# Nanobody design against a YqcC-like domain-containing protein from Paraglaciecola

Target sequence: MIMTRSHKEVEILILKLEQSLREAMLWSSFAPSVEALQSKLPFALDTMLFEQWLQFVFIPKMTEIVNTQGILPQNMHLLPMAEQCFGAADNQSAHMQVIKQIDLIFAIS

Starting nanobody, numbered sequentially along the chain: QVQLQESGGGLVQPGGSLRLSCAASGSVSSIALMGWYRQDPGKGRELVALIDILGRTDYAGSVKGRFTISRDNAKNTVYLEMSSLKPEDTAVYYCNAITPLNAFESDEFWGQGTQVTVSS

This is the structural model for those sequences.
């Protein structure tokens, strides 16, 4: 399968990401505070867990870009943060595989 | 804009120890994550260890308990203390750094690699 970057393919991957996080019991019922969402650190790592950043920052922003046909980001490197936060030895889980696929489609120039 | 310089590789007997260093230079003000990867000939690069800006660490299962990653943020340098080395640890070890550009995008930088050889 050729991994390419299009708004439709990104949409499919964000839906898979949400489902995989839910199946892994990593989807939260409680949103972070407004202040937490305005963190200046990478991945908001000072105010929230990485899975919360995925749920409340990454997925909503990517959904907005898809819905508006906006300019997609480049140079995404989510997998190292996922390995740090979820454990490097657990790279076969569904959510880790989806994160890897996201990085792959954003690596194609 | 970031350059990574590894050092500390070499030849060691099984059960021996080595310490790898990776010094970052250039536009280093906000490196979020650094790590060590290794590569055998004919294979892809394998994650060995990670350390983030808050000092949290993680390790590949094959090295957990034998390797320790640490960092000196003031020097933008990370270290990999390797002990109880085995022949299967033989590889080129690469330093990696992730530097955020904005909320979603980041740059990735690699060092040139340093050879570690464990042979009886």
């Amino acid at each position: 399968m050729i991994m390419t970057r299009s708004h439709k393919e990104v949409e499919i991957l964000i839906l898979k990401l949400e489902q995989s996080l839910r199946e892994a019991m990593l989807w939260s019922s409680f949103a972070p505070s407004v202040e937490a969402l305005q963190s200046k650190l990478p991945f908001a790592l000072d105010t929230m867990l990485f899975e919360q950043w995925l749920q409340f920052v990454f997925i909503p922003k990517m959904t907005e870009i898809v819905n508006t046909q906006g300019i997609l980001p480049q140079n995404m490197h989510l997998l190292p943060m996922a390995e740090q936060c979820f454990g490097a030895a657990d790279n076969q889980s569904a959510h880790m595989q989806v994160i890897k696929q996201i990085d792959l489609i954003f690596a194609i120039s | 804009q970031v350059q990574l310089q590894e050092s500390g590789g070499g030849l060691v007997q099984p059960g021996g120890s080595l310490r790898l260093s990776c010094a970052a230079s250039g536009s280093v003000s906000s490196i979020a994550l650094m790590g060590w990867y290794r590569q055998d000939p004919g294979k892809g690069r394998e994650l060995v260890a990670l350390i983030d800006i808050l000092g949290r660490t993680d390790y590949a299962g094959s090295v957990k308990g034998r390797f320790t990653i640490s960092r000196d943020n003031a020097k933008n340098t990370v270290y990999l203390e390797m002990s109880s080395l085995k022949p299967e640890d033989t590889a080129v070890y690469y330093c990696n750094a992730i530097t955020p550009l904005n909320a979603f995008e980041s740059d990735e930088f690699w060092g040139q690699g340093t050879q570690v050889t464990v042979s009886s």

All structures and binding outcomes here are computed predictions, with none measured in the lab.

## Around the target's P42, F43 and P80

Q: Is P100→Q in the binder's CDR3 worth making?

A: Probably, yes: a gain in binding is predicted. Proline touches the target's P42, while glutamine reaches both P42 and F43 in the same loop. Elsewhere, binder A32, I53 and F104 pick up target F43, P42 and M62, respectively, although binder I98 and S106 give up contacts with target H77. A longer, more flexible residue may let CDR3 settle better against the target. This candidate becomes the current lead.

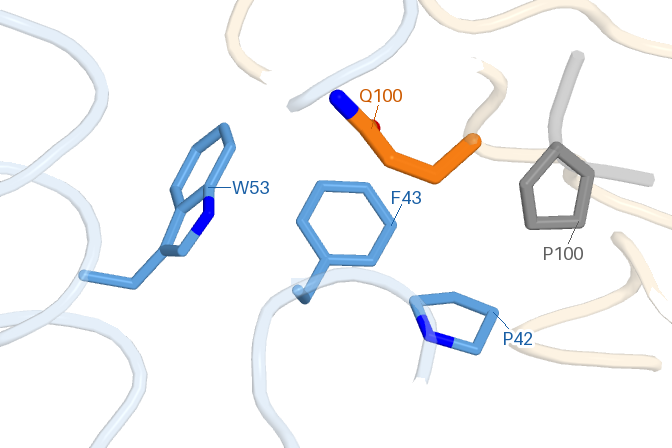
P100→Q beside target P42, F43 and W53, with the old side chain in gray, the new one in orange and target residues in blue. Only one of the repeated predictions is pictured each time, with dashes for its possible hydrogen bonds; a bond that most other predictions lack is treated as absent in the text.

Q: I'm curious: does Q100→V leave the target bound more firmly than the current lead does?

A: No, less firmly, the prediction says. Valine touches the same target residues, P42 and F43, so the contacts alone do not explain the drop. Since glutamine outperforms both proline and valine, the site may prefer a long, polar side chain to a compact, nonpolar one. Q100 stays.

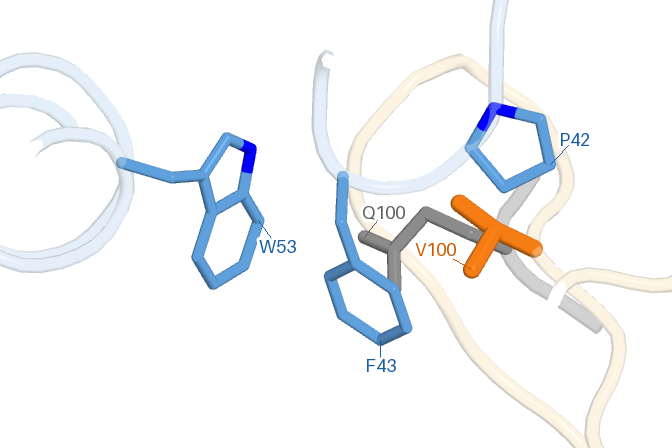
Q100→V beside target P42, F43 and W53.

Q: Is the L33→I/I98→Q variant a stronger binder than the current lead?

A: No, it is predicted to be far weaker. In the lead, binder L33 in CDR1 rests against target P80, M81 and Q84, and binder I98 in CDR3 meets target F43 and P80. The variant cannot be placed on the target reliably, so its new contacts are unknown. Altered branching at 33 or a polar amide at 98 could disturb this largely hydrophobic patch, but their effects cannot be separated. Neither is kept.

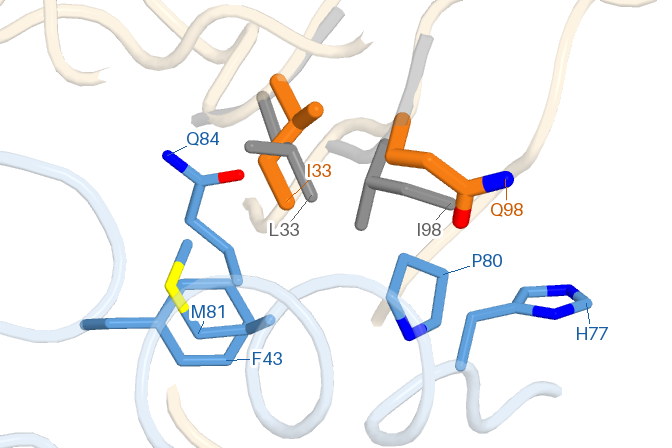
L33→I/I98→Q among target F43, H77, P80, M81 and Q84.

## Along the target's L45 and N75 loops

Q: Would the binder benefit from I53→T/S106→D?

A: Not for binding, where little difference is expected. In CDR2, I53 lies against target L41, P42 and L45, whereas the smaller, more polar threonine only grazes L45. In CDR3, S106 hydrogen-bonds to the backbone of target N75 and H77; aspartate instead nestles against F43, M76 and H77. Binder D107 gains a hydrogen bond to target N75, and binder I98 touches target H77. Gains may offset losses, and the lead is unchanged.

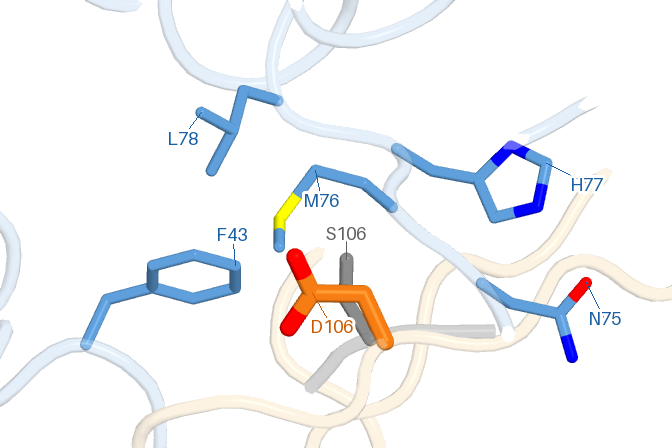
S106→D beside target F43, N75, M76, H77 and L78.

Q: Does S106→T hold the target more firmly than the current lead?

A: No, about as firmly, by prediction. Threonine retains a hydroxyl and the hydrogen bond to the backbone of target H77. It touches target F43 but loses the backbone pairing with N75, while binder I53 slips off target P42. The extra methyl group seems to bring no net benefit, so serine remains.

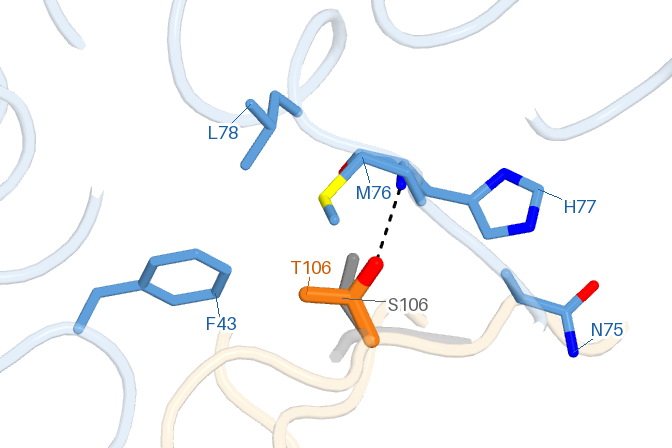
S106→T beside target F43, N75, M76, H77 and L78.

## Around the target's P80–Q84 helix

Q: Does D58→G/I98→N make a stronger binder than the current lead?

A: No, a weaker one is predicted. Binder D58 in CDR2 only brushes target E83, Q84, G87 and A88, while binder I98 sits against target F43 and P80. No dependable bound arrangement emerges for the variant. This is another setback involving a polar residue at 98, which hints at a need for hydrophobic character there, though glycine at 58 could also be responsible. Both changes are dropped.

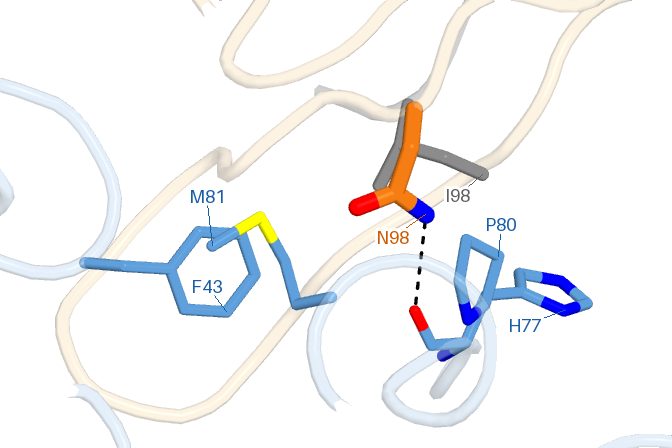
I98→N beside target F43, H77, P80 and M81.

Q: What about D58→N on its own: is it worthwhile?

A: Probably, yes, as binding is predicted to improve. Where aspartate makes only glancing contact, asparagine hydrogen-bonds to the backbone of target E83 and Q84 and leans against Q84. The two side chains are nearly the same size, but asparagine is neutral and can donate hydrogen bonds to backbone carbonyls. Removing a negative charge near the acidic E83 may help too. The current lead now carries N58 and Q100.

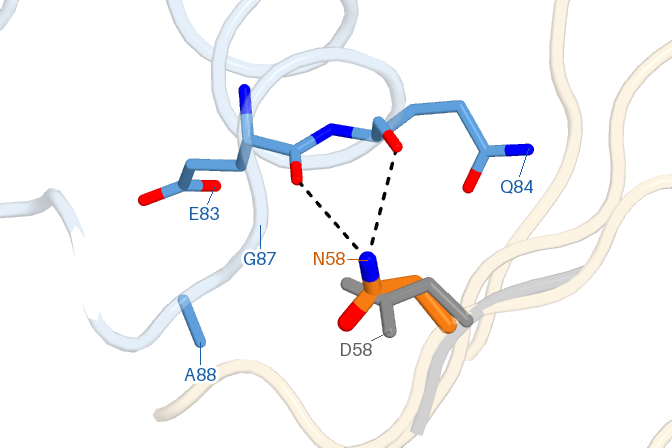
D58→N beside target E83, Q84, G87 and A88.

Q: Would L54→F/N58→I give a firmer grip than the current lead has?

A: No, the predicted grip is looser. Phenylalanine at binder position 54 keeps leucine's contact with target L45 and adds D46. Isoleucine at 58 touches target E83 and Q84, but its side chain cannot form asparagine's hydrogen bonds. Binder D52 also loses its hydrogen bond to target Q84, and binder L50 and I53 part from target E83 and L41, respectively. Lost polar contacts are a plausible cause, although the bulkier F54 may contribute. The lead stands.

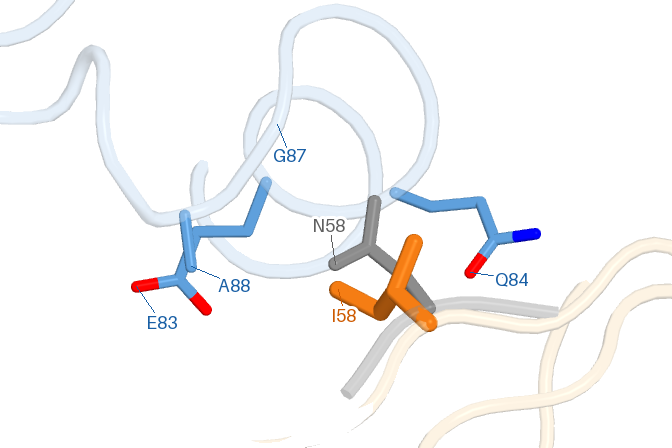
N58→I beside target E83, Q84, G87 and A88.

Q: Is the N58→Q/I98→M variant a stronger binder than the current lead?

A: No, it is far weaker in the prediction. Glutamine at 58 still touches target Q84, but the hydrogen bonds to the target's backbone disappear, perhaps because the longer side chain misplaces its amide. Methionine at 98 spreads from target P80 onto F43, H77 and M81, and binder D52 gains close contact with target Q84. Broader contact evidently need not mean a better design. Either change could be at fault, and neither is carried forward.

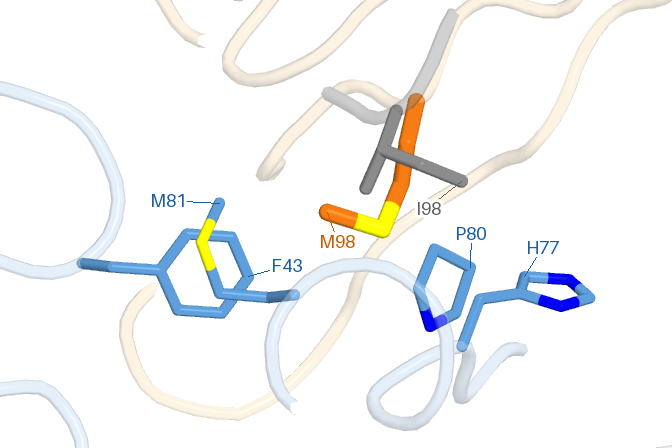
I98→M beside target F43, H77, P80 and M81.

## Loop positions near the target's N75, P42 and Q84

Q: Is L101→I in CDR3 worth a try?

A: Not for binding; essentially no shift is expected. Leucine has no lasting contact with the target, and isoleucine touches target N75. The two are equally sized and hydrophobic, and this extra contact apparently matters little. The lead keeps L101.

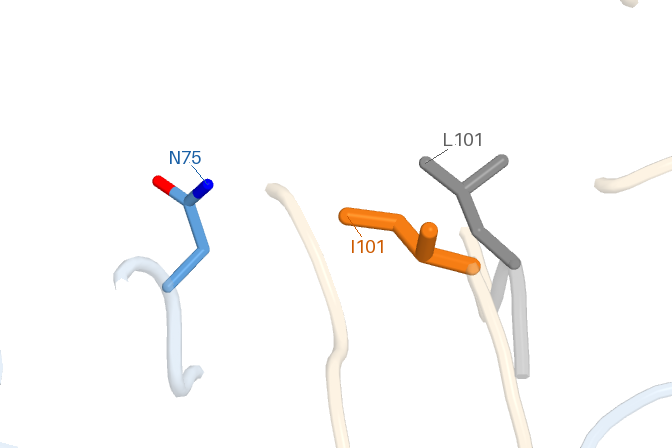
L101→I beside target N75.

Q: I'd like to know whether A32→P in CDR1 binds the target more firmly than the current lead.

A: No, less firmly, according to the model. Proline touches target P42 and F43, just as alanine does. Binder L54 and L101 gain contacts with target D46 and N75, respectively, but binder I53 loses target L41 and L45. The rigid proline ring may shift the neighbouring loops enough to loosen that hydrophobic contact. A32 stays.

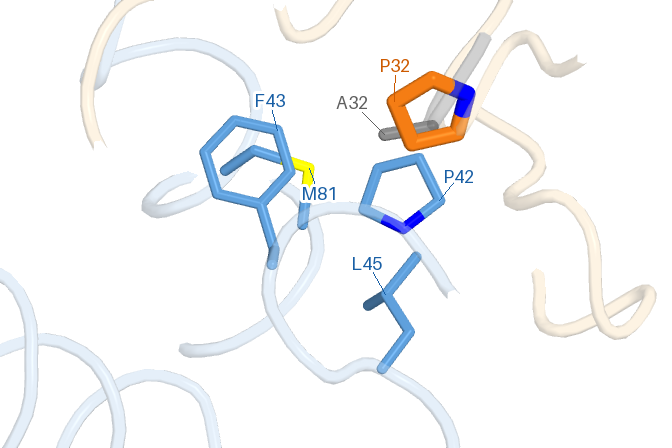
A32→P beside target P42, F43, L45 and M81.

Q: Does S106→G yield a stronger binder than the current lead?

A: No, a roughly equivalent one is predicted. Serine's hydrogen bond to the backbone of target H77 gives way to faint contact with N75, M76 and H77. Binder Q100 loses a hydrogen bond to the backbone of target F43 but reaches W53. Binder F104 leaves target F58 and M62, while binder I98 gains target H77. CDR3 seems able to rearrange at little cost, and serine's side chain looks dispensable. The lead is unchanged.

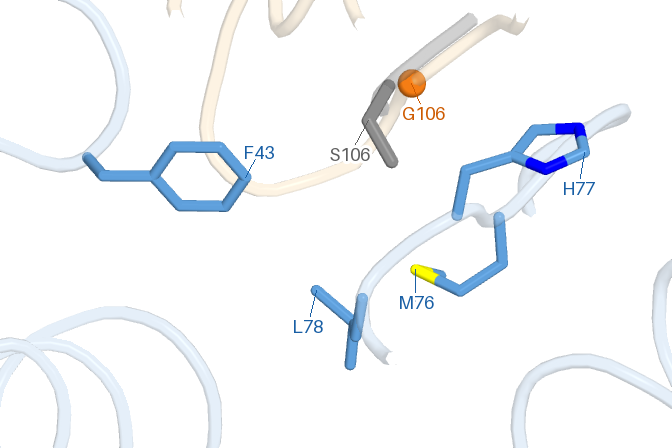
S106→G beside target F43, M76, H77 and L78.

Q: Is there anything to gain from T57→N in CDR2?

A: Not in binding, which is expected to stay about level. Threonine and asparagine both merely skim target Q84, so swapping one polar side chain for another probably has little to act on. T57 is retained.

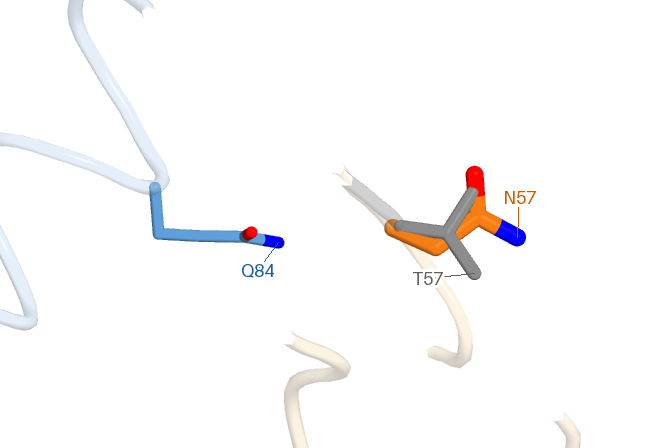
T57→N beside target Q84.

## The target's F58–I65 helix and the Q84 region

Q: Does L101→I/F104→L leave the target more firmly bound than the current lead does?

A: Yes, more firmly, by prediction. Neither residue at binder position 101 makes steady contact here. At 104, phenylalanine lies against target F58, K61, M62, I65 and P73, and leucine keeps all but I65. Because L101→I alone made little difference to this same lead, F104→L is the likelier source of the gain. The contacts do not show why, though a smaller, flexible side chain may fit this mostly hydrophobic surface better. Both changes join the current lead.

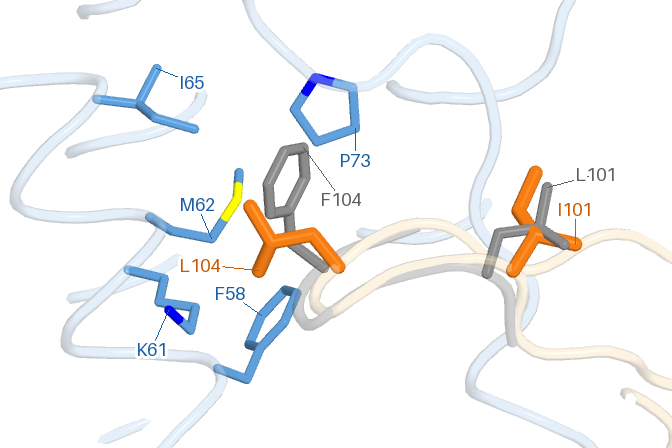
L101→I/F104→L with target F58, K61, M62, I65 and P73.

Q: Is the T57→D variant a stronger binder than the current lead?

A: No, the two are predicted to be about equal. Aspartate, like threonine, hardly reaches target Q84. Binder D52 loses its hydrogen bond to that residue and binder N58 its close contact, while binder D107 gains target N75. Position 57 appears peripheral enough to tolerate a charge. The change is not adopted.

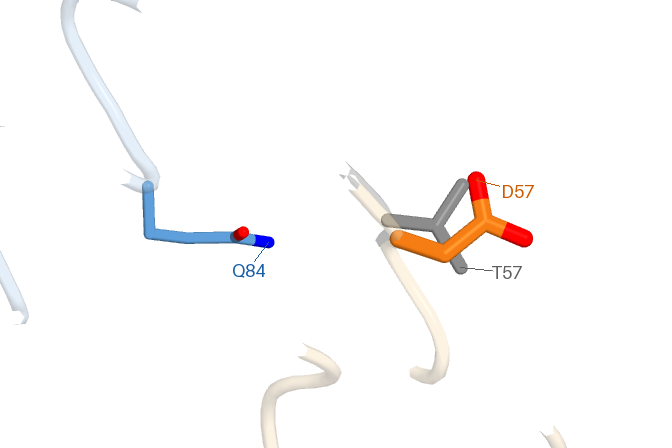
T57→D beside target Q84.

Q: Would L33→F/L54→V be worth making?

A: Probably not: predicted binding falls sharply. Phenylalanine at 33 keeps target P80 and M81 but loses leucine's contact with Q84. Valine at 54 touches target D46, where leucine lightly brushed L45 and D46. Binder L47 and L50 both lose target E83. The larger ring at 33 may push the binder off this helix, although a role for V54 cannot be excluded. Both leucines stay.

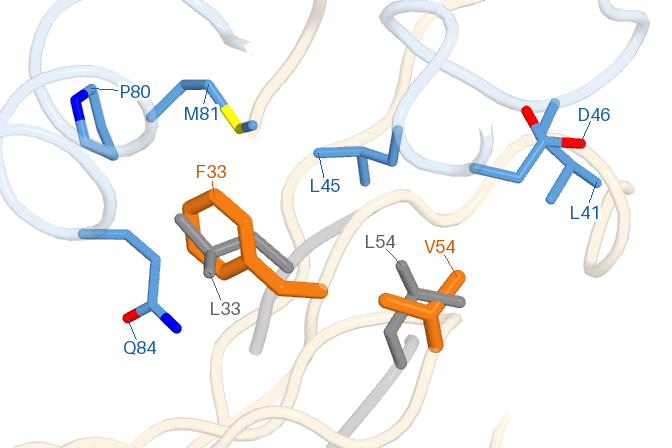
L33→F/L54→V among target L41, L45, D46, P80, M81 and Q84.

Q: Does I98→L hold the target more firmly than the current lead?

A: No, the computed hold is about the same. Isoleucine touches target P80, and leucine adds F43 and M81 without a clear benefit. Either branched hydrophobic side chain seems to suit the site, and I98 remains.

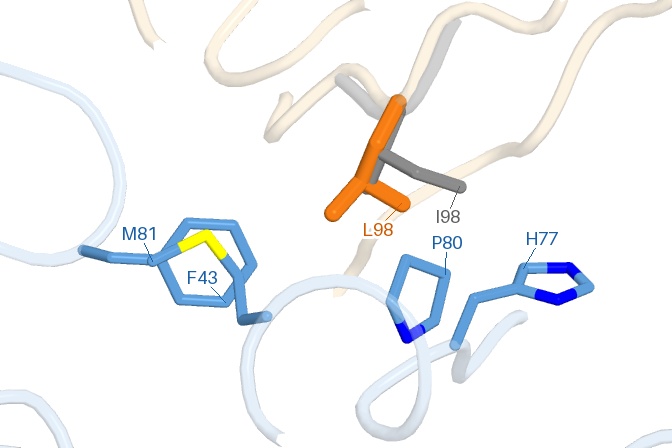
I98→L beside target F43, H77, P80 and M81.

## What this target wants from a binder

The best design carries D58→N/P100→Q/L101→I/F104→L. It is predicted to bind far better than the starting nanobody, with moderate confidence in the modelled interface.

Final sequence: QVQLQESGGGLVQPGGSLRLSCAASGSVSSIALMGWYRQDPGKGRELVALIDILGRTNYAGSVKGRFTISRDNAKNTVYLEMSSLKPEDTAVYYCNAITQINALESDEFWGQGTQVTVSS

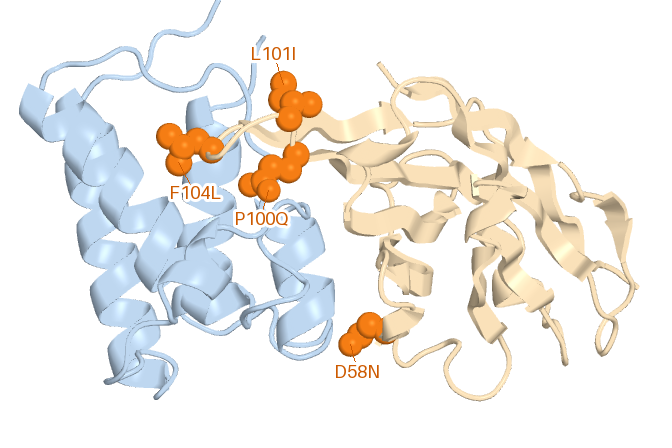
The final complex, with the target in pale blue, the binder in pale orange and side chains that differ from the start as orange spheres.

The predictions favor amides at two binder positions: asparagine at 58, hydrogen-bonding to the target's backbone at Q84, and glutamine at 100, against target P42 and F43. At binder position 104 they favor leucine, tested alongside I101, facing target F58, K61, M62 and P73.

They also support keeping binder A32 by target P42 and F43, and binder L33 with isoleucine or leucine at 98 over target P80. Binder L47, L50, D52 and R56 complete the contact around target E83 and Q84, while binder E105, S106 and E108 line the target's P73–H77 loop. Binder positions 57, 101 and 106 tolerate the substitutions tried.

The predictions argue against proline at 32, proline or valine at 100, and aspartate at 58. Replacing L33 or L54, putting a polar residue or methionine at 98, and using glycine, isoleucine or glutamine at 58 all call for caution, though each was tested only as part of a pair.